A phenylalanine on a loop, beside strands rich in aromatic side chains, is the landmark of this site on a repeat domain-containing protein from Clostridium.

Target sequence: MYDLKNQIILDIKAGNVIEKYTNDKVILVGSHLEKDSPYVENVSIVINPHSGGATITTKIPYGGYYLELFLGDFNGDGKDEIMVRGEFGGTGGYAIAAIYDYKNGKLVEIFNPDMFSEKYKFTSKYLEGYKVLVDSVILKENYTFDISKRPKIYLDIVYDKNGQVKEFEEPTISAINGAYPIKLVFEKNYYLFIRQRVIGVSNADTIGYIESFANLLDNDIKVIEIGAYEFFEKENSATENFLYRGVSKDKEYY

Starting minibinder: MRIIVETDREDAAKELAKENPRVLKMKKGFVLFFLDKNEEDRIRLMKKIGNVVPNDPDDIVQEV

In silico complex, binder last:
């Protein structure tokens, strides 16, 4: 039995979800944890078929902030999938990003952050010379971030006086921090632009980003290309402290 | 916030590449991913993008 007492409409979109050209109404609903809380739980996707058939309601396991719908053809089947986007909350900046394919009266979840992280694993470590190495296990690429220009107080956390890496926690690659639908003019299906933090000495410390450009053709997430970008600060400009430098690393060459 | 530019013009892609985006060559064109910038640099970049790929229907600019 659903508790309807505090349920509200979070978003409404129209799209060809059930079939091509059906122009169905999709409603995202949920309830606030408390009257003054922006946090939403008990989230459901409600499909209101244009045909006037029975409403289809699917409860989803995601609650958080800024929940919204995006409808688009991701998997190339010619109809729209349903994407639910938002933020889990907390220091990690983890994204809610789940995509559902309508099949035979039901929604099938074809993408979520855990699915992505399980398929596209990374490893990372600090190296001598004030560097962070990130390896894409499945793509067999690596990316070297340069942290040498960070303040000495930062570097002293990771390196000893001889420049050797201390016994300290390894850097990590965040769960998805953002997943953004990208429409290209010459392509019919949406792509996903996926951002993940490279986490340094604390969960709030972003060394840089791993950014994947992917498609979801045939319900199978596939990364086409990865970019790596690092932050660095110039000594005299805190407001320009987030300058990015592309790090391309295809070390199959020698 | 990334600025993403798509163009089928190689000369435009080469000119915009001077701003150090990541450039992806696709079958029908180029996709350029520009880094996050502070507000001043973002305004300057958007102005340059507008000069190189004028608001032509065949050129796409997206922010993420």
């Amino acid at each position: 039995m659903y508790d309807l007492k505090n349920q509200i409409i979070l978003d409404i979109k129209a799209g060809n979800v059930i079939e091509k050209y059906t122009n169905d109404k999709v409603i995202l609903v949920g309830s606030h944890l408390e009257k003054d809380s922006p946090y939403v739980e008990n989230v459901s996707i409600v499909i209101n078929p244009h045909s006037g058939g029975a409403t289809i309601t699917t409860k989803i396991p995601y609650g958080g902030y800024y929940l919204e719908l995006f409808l688009g053809d991701f998997n190339g089947d010619g109809k729209d999938e349903i994407m639910v986007r938002g933020e889990f909350g907390g220091t990690g900046g983890y994204a809610i990003a789940a995509i559902y394919d309508y099949k035979n009266g039901k929604l099938v979840e074809i993408f979520n952050p855990d699915m992505f992280s399980e398929k596209y694993k990374f490893t990372s470590k600090y190296l001598e010379g004030y560097k962070v190495l990130v390896d894409s296990v499945i793509l067999k690429e690596n990316y070297t971030f340069d942290i040498s220009k960070r303040p000495k107080i930062y570097l002293d956390i990771v390196y000893d006086k001889n420049g050797q890496v201390k016994e300290f926690e390894e850097p990590t690659i965040s769960a998805i921090n953002g997943a953004y639908p990208i429409k290209l003019v010459f392509e019919k299906n949406y792509y996903l632009f996926i951002r993940q933090r490279v986490i340094g000495v604390s969960n709030a410390d972003t060394i840089g980003y791993i950014e994947s450009f992917a498609n979801l053709l045939d319900n199978d997430i596939k990364v086409i290309e990865i970019g790596a970008y690092e932050f660095f600060e110039k000594e005299n400009s805190a407001t320009e402290n987030f300058l990015y430098r592309g790090v391309s690393k295809d070390k199959e060459y020698y | 916030m990334r600025i993403i530019v798509e163009t089928d013009r190689e000369d435009a892609a080469k000119e915009l590449a001077k701003e150090n985006p990541r450039v992806l060559k696709m079958k029908k064109g180029f996709v350029l991913f520009f880094l996050d910038k502070n507000e001043e640099d973002r305004i300057r970049l958007m102005k340059k993008i507008g000069n190189v790929v004028p608001n032509d229907p065949d050129d796409i600019v997206q922010e993420v």

All structures and binding outcomes here are computed predictions, not measurements. Each trial changes the 64-residue binder and is compared with the reference, the best design so far. Residue numbers above 64 always belong to the target.

Q: Binder R22, on strand 2, forms a salt bridge with target E225, hydrogen-bonds to Y229 and lies against G227. Is R22A a predicted upgrade or downgrade for binding?

A: A downgrade, and the variant cannot be placed reliably on the target. Alanine can make neither polar contact, which may matter in this starting design.

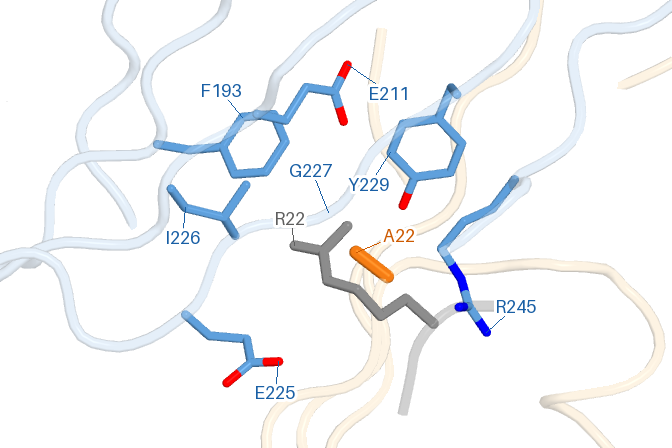
R22A, with the old side chain in gray, the new one in orange, and target residues including E225, G227 and Y229 in blue. Dashes in these pictures mark polar contacts in a single prediction; the text goes by what most predictions agree on, which may be fewer bonds.

Q: R22F puts an aromatic ring in place of the same arginine, beside target E225 and Y229. What is the net effect on predicted binding?

A: A large net loss. No dependable binding position emerges, so contacts cannot explain why the ring fares worse than alanine. Bulk alone appears unable to replace arginine in this reference.

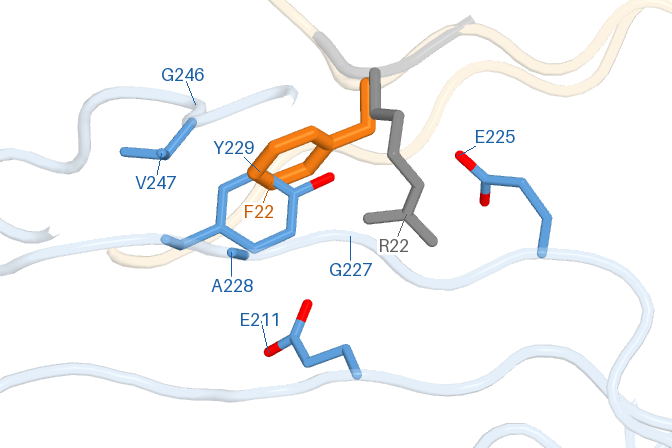
R22F overlaid on the reference pose, near target E225, G227 and Y229.

Q: Binder L35, on strand 3, rests against target Y229. Would L35F be expected to tighten or loosen the grip?

A: Loosen it, leaving the modelled placement uncertain. Aromatic rings can stack, but a rigid phenylalanine may fit this spot less easily than leucine.

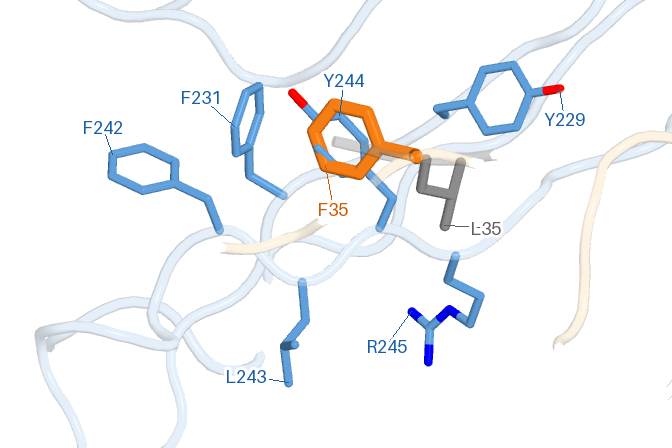
L35F superimposed on the reference pose, with target Y229, Y244 and R245.

Q: Binder R2, on strand 1, lies against target F193 and forms a salt bridge with E211, close to the like charge of R195. Judge R2L: does predicted binding drop?

A: Yes, it drops, and the binder's position becomes unclear. Leucine removes any repulsion from R195, but losing the salt bridge probably costs more.

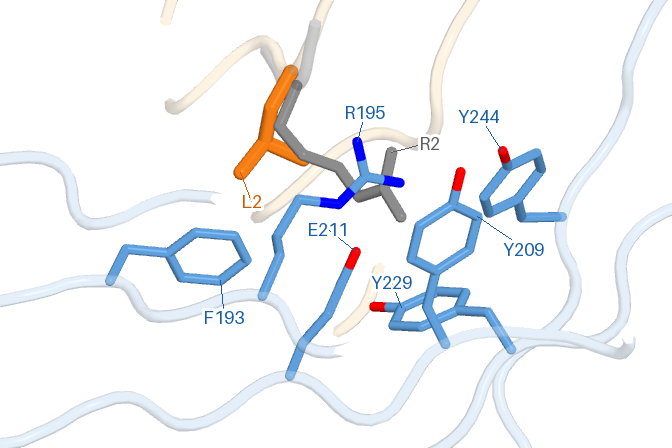
R2L beside target F193, R195 and E211.

Q: Binder M1 only grazes target R195. What happens to predicted binding with M1E?

A: It likely falls steeply. A glutamate near an arginine sounds attractive, yet no trustworthy complex results. The faint original contact does not explain so large a loss.

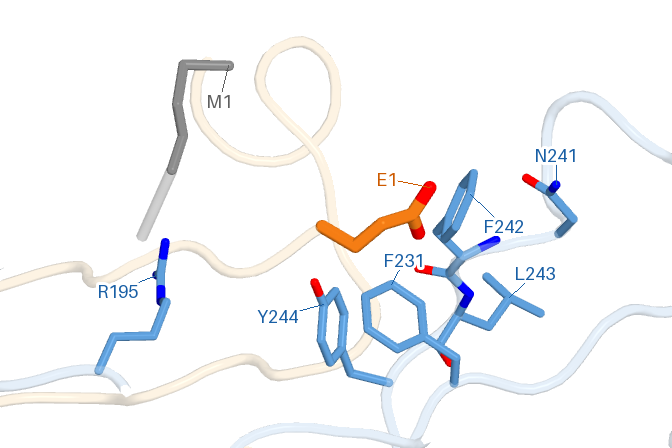
M1E laid over the reference pose, near target R195, F242 and Y244.

Q: Binder R22 pairs with target E225, while binder F33, on strand 3, sits against target F193 and F213. Is R22K+F33Y a predicted upgrade or downgrade?

A: A large downgrade, with no clear docking arrangement. Lysine has less reach than arginine, and tyrosine adds a hydroxyl to an oily contact. Either could be costly, but the pair does not separate them.

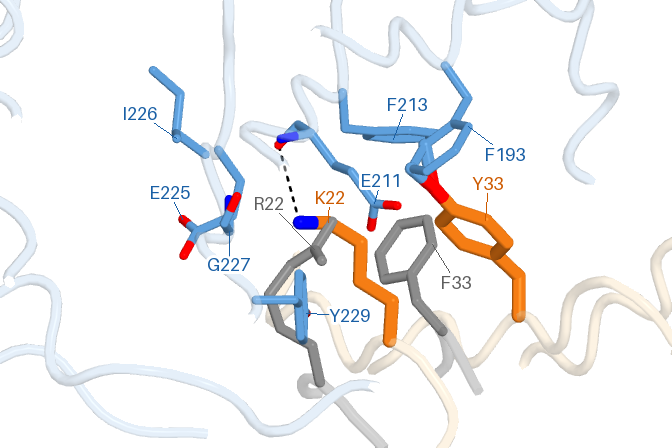
R22K+F33Y with target F193, F213, E225 and Y229.

Q: Binder D36, on strand 3, makes no lasting contact with the target. What is the net effect of D36A on predicted binding?

A: A net gain, and D36A enters the reference. A36 has no stable contact either, but the binder shifts. Its M26 now meets target I224, F33 meets E225, and I60 meets K183. Binder M26 leaves L184, and R22 stops packing against E225 while keeping the salt bridge. The benefit seems indirect, perhaps because aspartate is poorly suited to a strand.

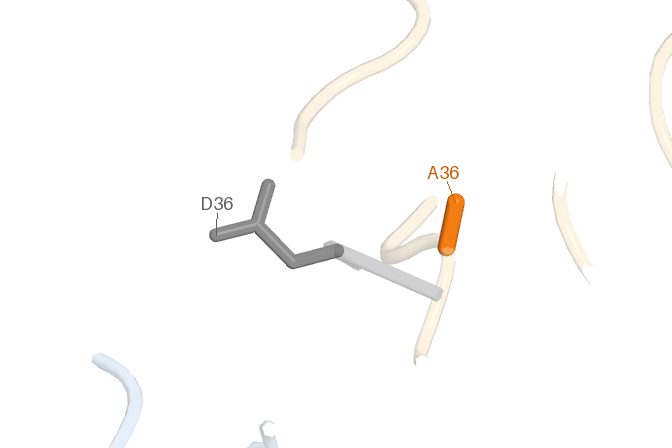
D36A, with the earlier binder laid onto the new pose and no target residue near enough to draw.

Q: Binder F33 now touches target F193, F213 and E225, while A36 has no regular partner. Would F33L+A36S tighten or loosen the modelled grip?

A: Loosen it. L33 keeps only F193, S36 brushes target Y244, and binder Q62 loses its packing against I182. Reduced coverage of the aromatic patch is a plausible cause, though serine may contribute.

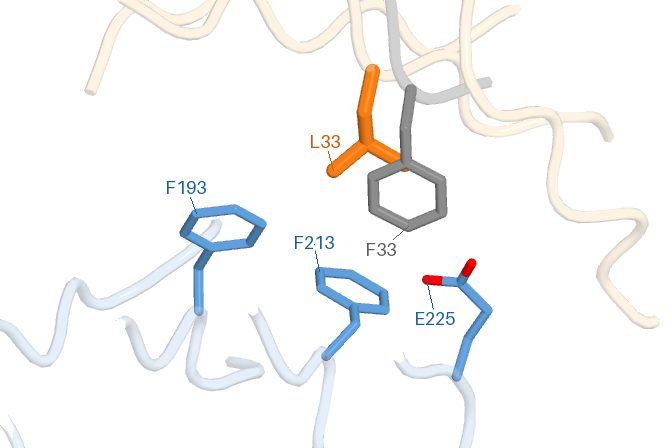
F33L against target F193, F213 and E225.

Q: Binder V31, on strand 3, nestles against target L184. Judge V31Y: does predicted binding drop?

A: Yes, sharply, and the variant has no convincing position on the target. A compact valine probably fits beside L184 where a long ring with a polar tip cannot.

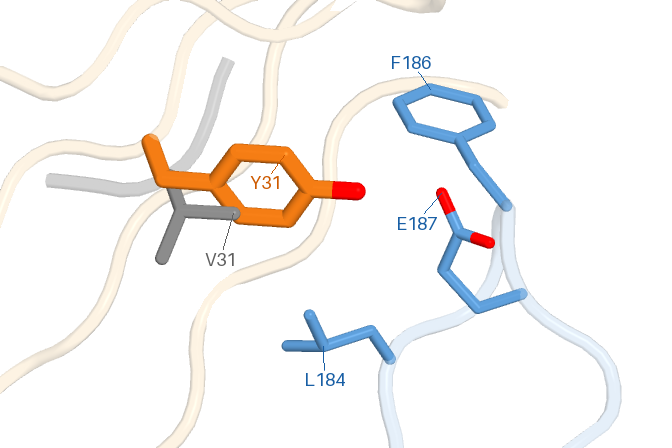
V31Y near target L184, F186 and E187.

Q: In the current reference, binder R22 forms salt bridges with target E211 and E225 and lies against G227. What happens to predicted binding with R22Y?

A: It likely stays put, so arginine is retained. Y22 keeps the G227 contact and hydrogen-bonds to the backbone of target A228 and V247. The binder shifts, giving up the packing gained with D36A. The new bonds may offset the losses, but phenylalanine was tried in a different reference, so the hydroxyl's role is not isolated.

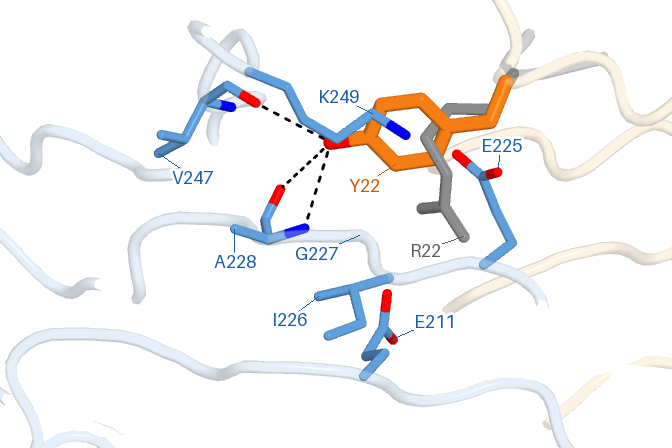
R22Y among target E225, G227, A228 and V247.

Q: Binder L24, on strand 2, contacts target F213, I224 and E225, while the binder's loop residue D58 skims V185. Is L24Y+D58Y a predicted upgrade or downgrade?

A: A large downgrade, with no reliable bound arrangement. Tyrosine may crowd the space that L24 fills, although the change at 58 could share the blame.

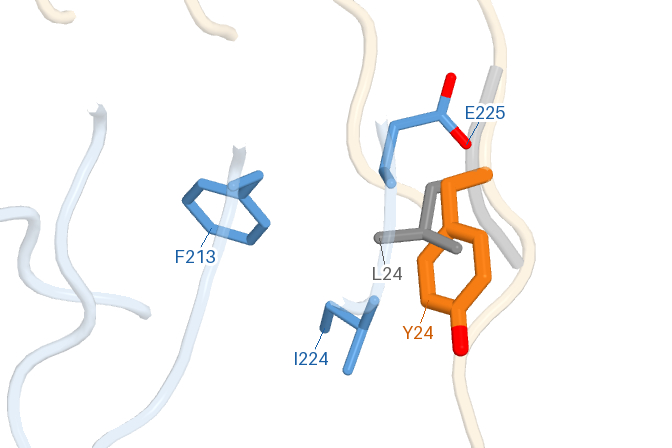
L24Y overlaid on the reference pose, with target F213, I224 and E225.

Q: Binder E6, on strand 1, lies along target L184, V185 and F186 and hydrogen-bonds to the V185 backbone. What is the net effect of E6S on predicted binding?

A: A large net gain, and E6S is carried forward. S6 keeps the L184 contact and the hydrogen bond, while binder M26 now reaches L184 and F186. A small neutral residue probably avoids burying a charge against this hydrophobic loop and leaves room for the methionine.

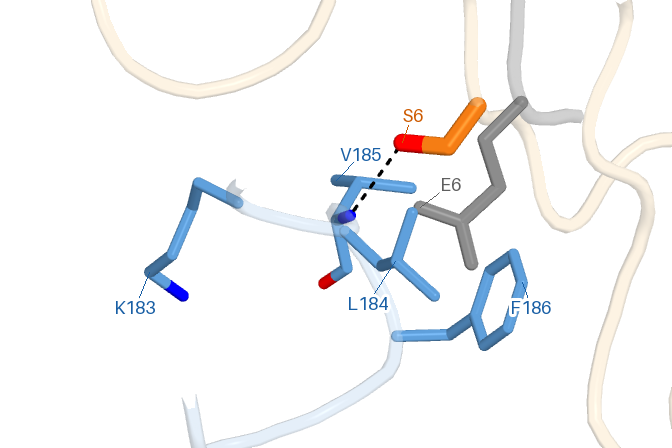
E6S beside target K183, L184, V185 and F186.

Q: Binder F30 has only glancing contact with target F186, and binder I60, on strand 4, leans on V185. Would F30D+I60R be expected to tighten or loosen the grip?

A: Loosen it greatly, and the binding position is unresolved. Both changes put charges in place of hydrophobic strand residues, which could disturb the binder's fold or its packing against the loop. Their separate effects are unknown.

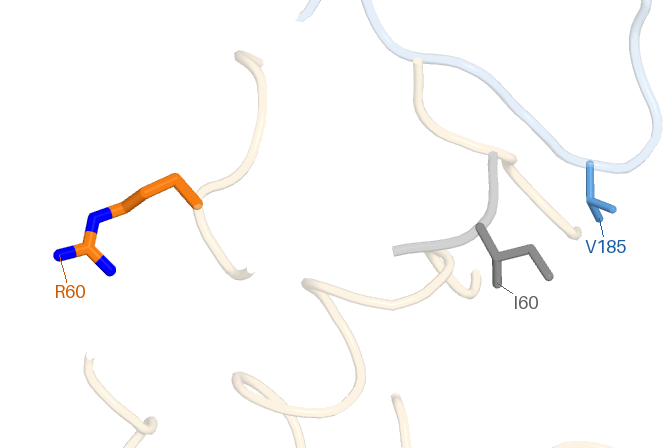
I60R superimposed on the reference pose, next to target V185.

Q: Binder K28, in a loop, rests on target F186. Judge K28L: does predicted binding drop?

A: No, it holds steady, and the reference keeps lysine. L28 touches the same ring, suggesting that the hydrocarbon part of lysine already supplies what this contact needs.

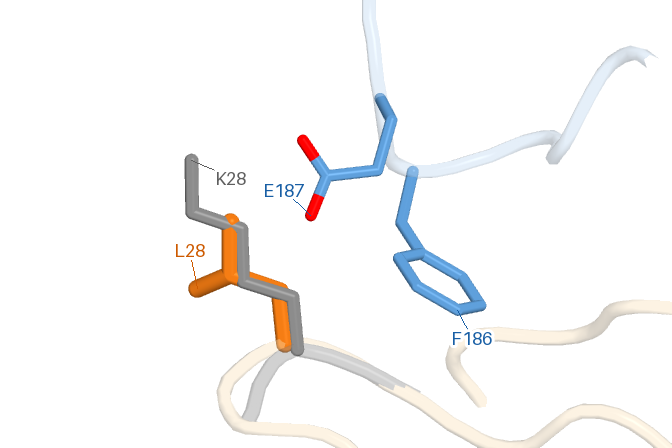
K28L with target F186 and E187.

Q: Binder G29 lightly touches target F186, and L35, farther along strand 3, meets Y229. What happens to predicted binding with G29M+L35M?

A: It likely goes down. M29 reaches target L184, V185 and E187, and M35 trades Y229 for Y244. Binder R22 gains a hydrogen bond to Y229, but R2 approaches the like-charged R195, and M26 and K28 both lose F186. The added bulk may displace useful packing, though neither change is tested alone.

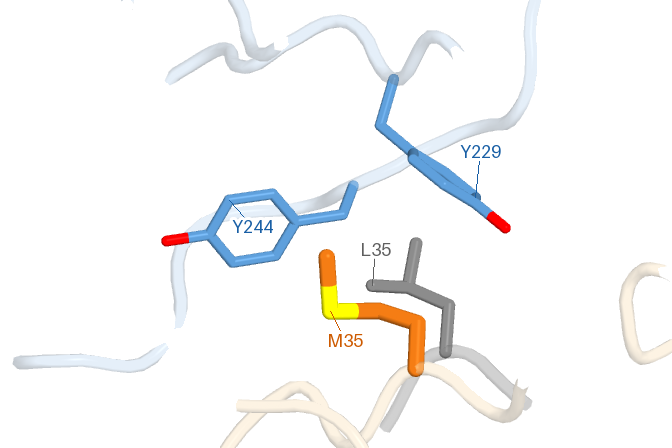
L35M near target Y229 and Y244.

Q: Binder D8, in a loop, sits against target F186. Is D8N a predicted upgrade or downgrade?

A: Neither; it is a sideways move and is not kept. N8 only brushes V185 and F186. Elsewhere, binder L35 meets target R245, N38 meets L243, and K37 forms a backbone hydrogen bond with Y244. Removing the charge apparently achieves little, even with these added contacts.

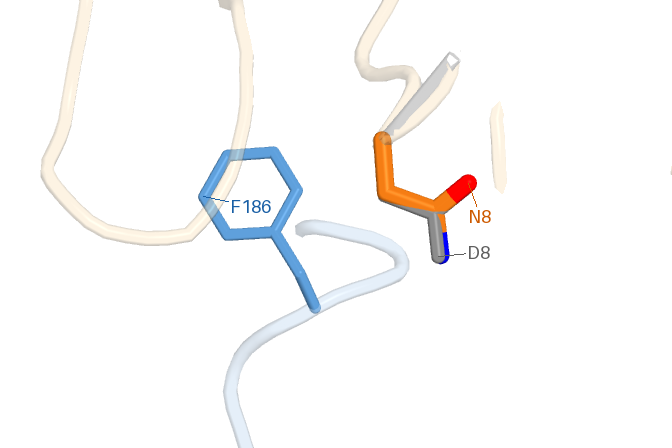
D8N beside target F186.

Q: Binder D8 still lies against target F186, while D59, on strand 4, grazes K183 and V185. What is the net effect of D8K+D59S on predicted binding?

A: A net gain, and both changes join the reference. K8 packs against V185 and F186, S59 skims V185, and binder Q62 gains a hydrogen bond to the P181 backbone. Lysine's long hydrocarbon stem may suit the loop, but the credit cannot be divided between the changes.

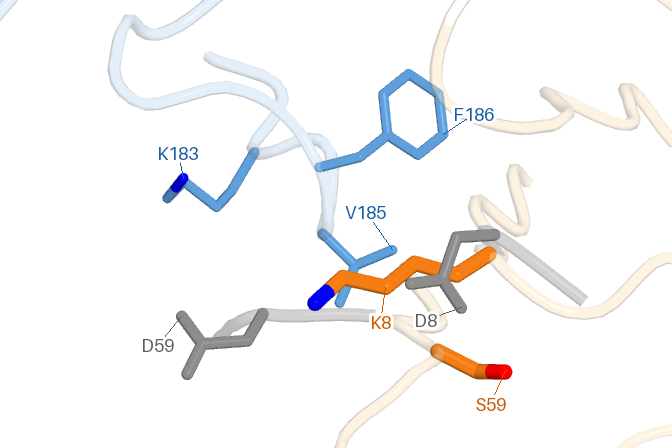
D8K+D59S with target K183, V185 and F186.

Q: Binder R22 retains its salt bridge with target E225 and its contact with G227. Would reversing the charge with R22D tighten or loosen the modelled grip?

A: Neither, likely, and the reference stands. D22 has no persistent target contact. The salt bridge therefore seems dispensable here, perhaps because the rest of the interface now holds the binder in place.

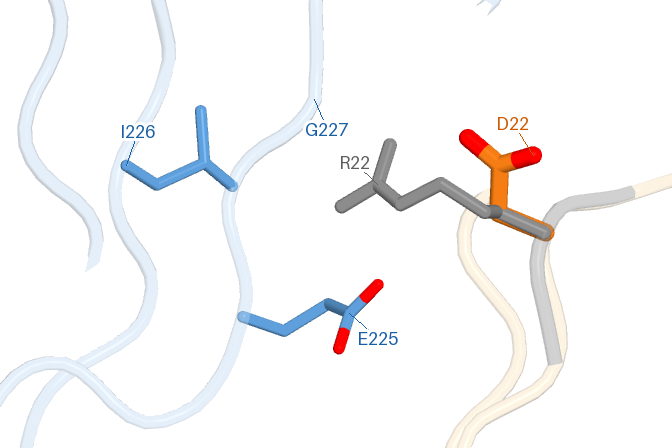
R22D near target E225, I226 and G227.

The best design overall is E6S+D8K+D36A+D59S. It ranks far above the start in predicted binding, and its interface is modelled with confidence.

Final sequence: MRIIVSTKREDAAKELAKENPRVLKMKKGFVLFFLAKNEEDRIRLMKKIGNVVPNDPDSIVQEV

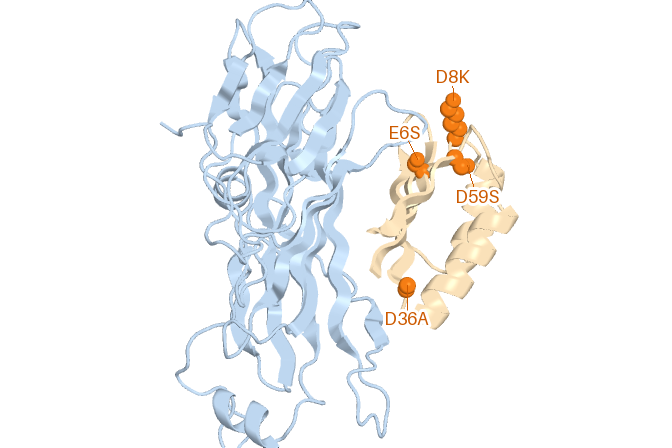
The whole final complex, with the target pale blue, the binder pale orange and the side chains of E6S+D8K+D36A+D59S as orange spheres.

The predictions favor a binder that fits closely around the target's L184, V185 and F186 loop. That means a small neutral serine at binder position 6, hydrogen-bonded to the V185 backbone, with hydrocarbon packing from M26, V31, I60 and the stem of K8. Lysine and leucine serve equally at 28.

On the target's strands, they favor hydrophobic cover for I182, F193, F213 and Y180, supplied by binder I4, L24, F33 and V64, with leucine at 35 beside Y229. Binder R2 provides a positive partner for target E211, while Q62 and K37 hydrogen-bond to the target backbone. Alanine is preferred to aspartate at 36, despite lacking a direct contact. Arginine at 22 matters in the starting design, but later references tolerate tyrosine or aspartate.

The changes they discourage are larger rings at 31 or 35, glutamate at 1 or 6, and leucine at 2. Tyrosine at 24, replacements for F33, bulk at 29 and charges at 30 or 60 also look risky, though that evidence comes only from paired changes.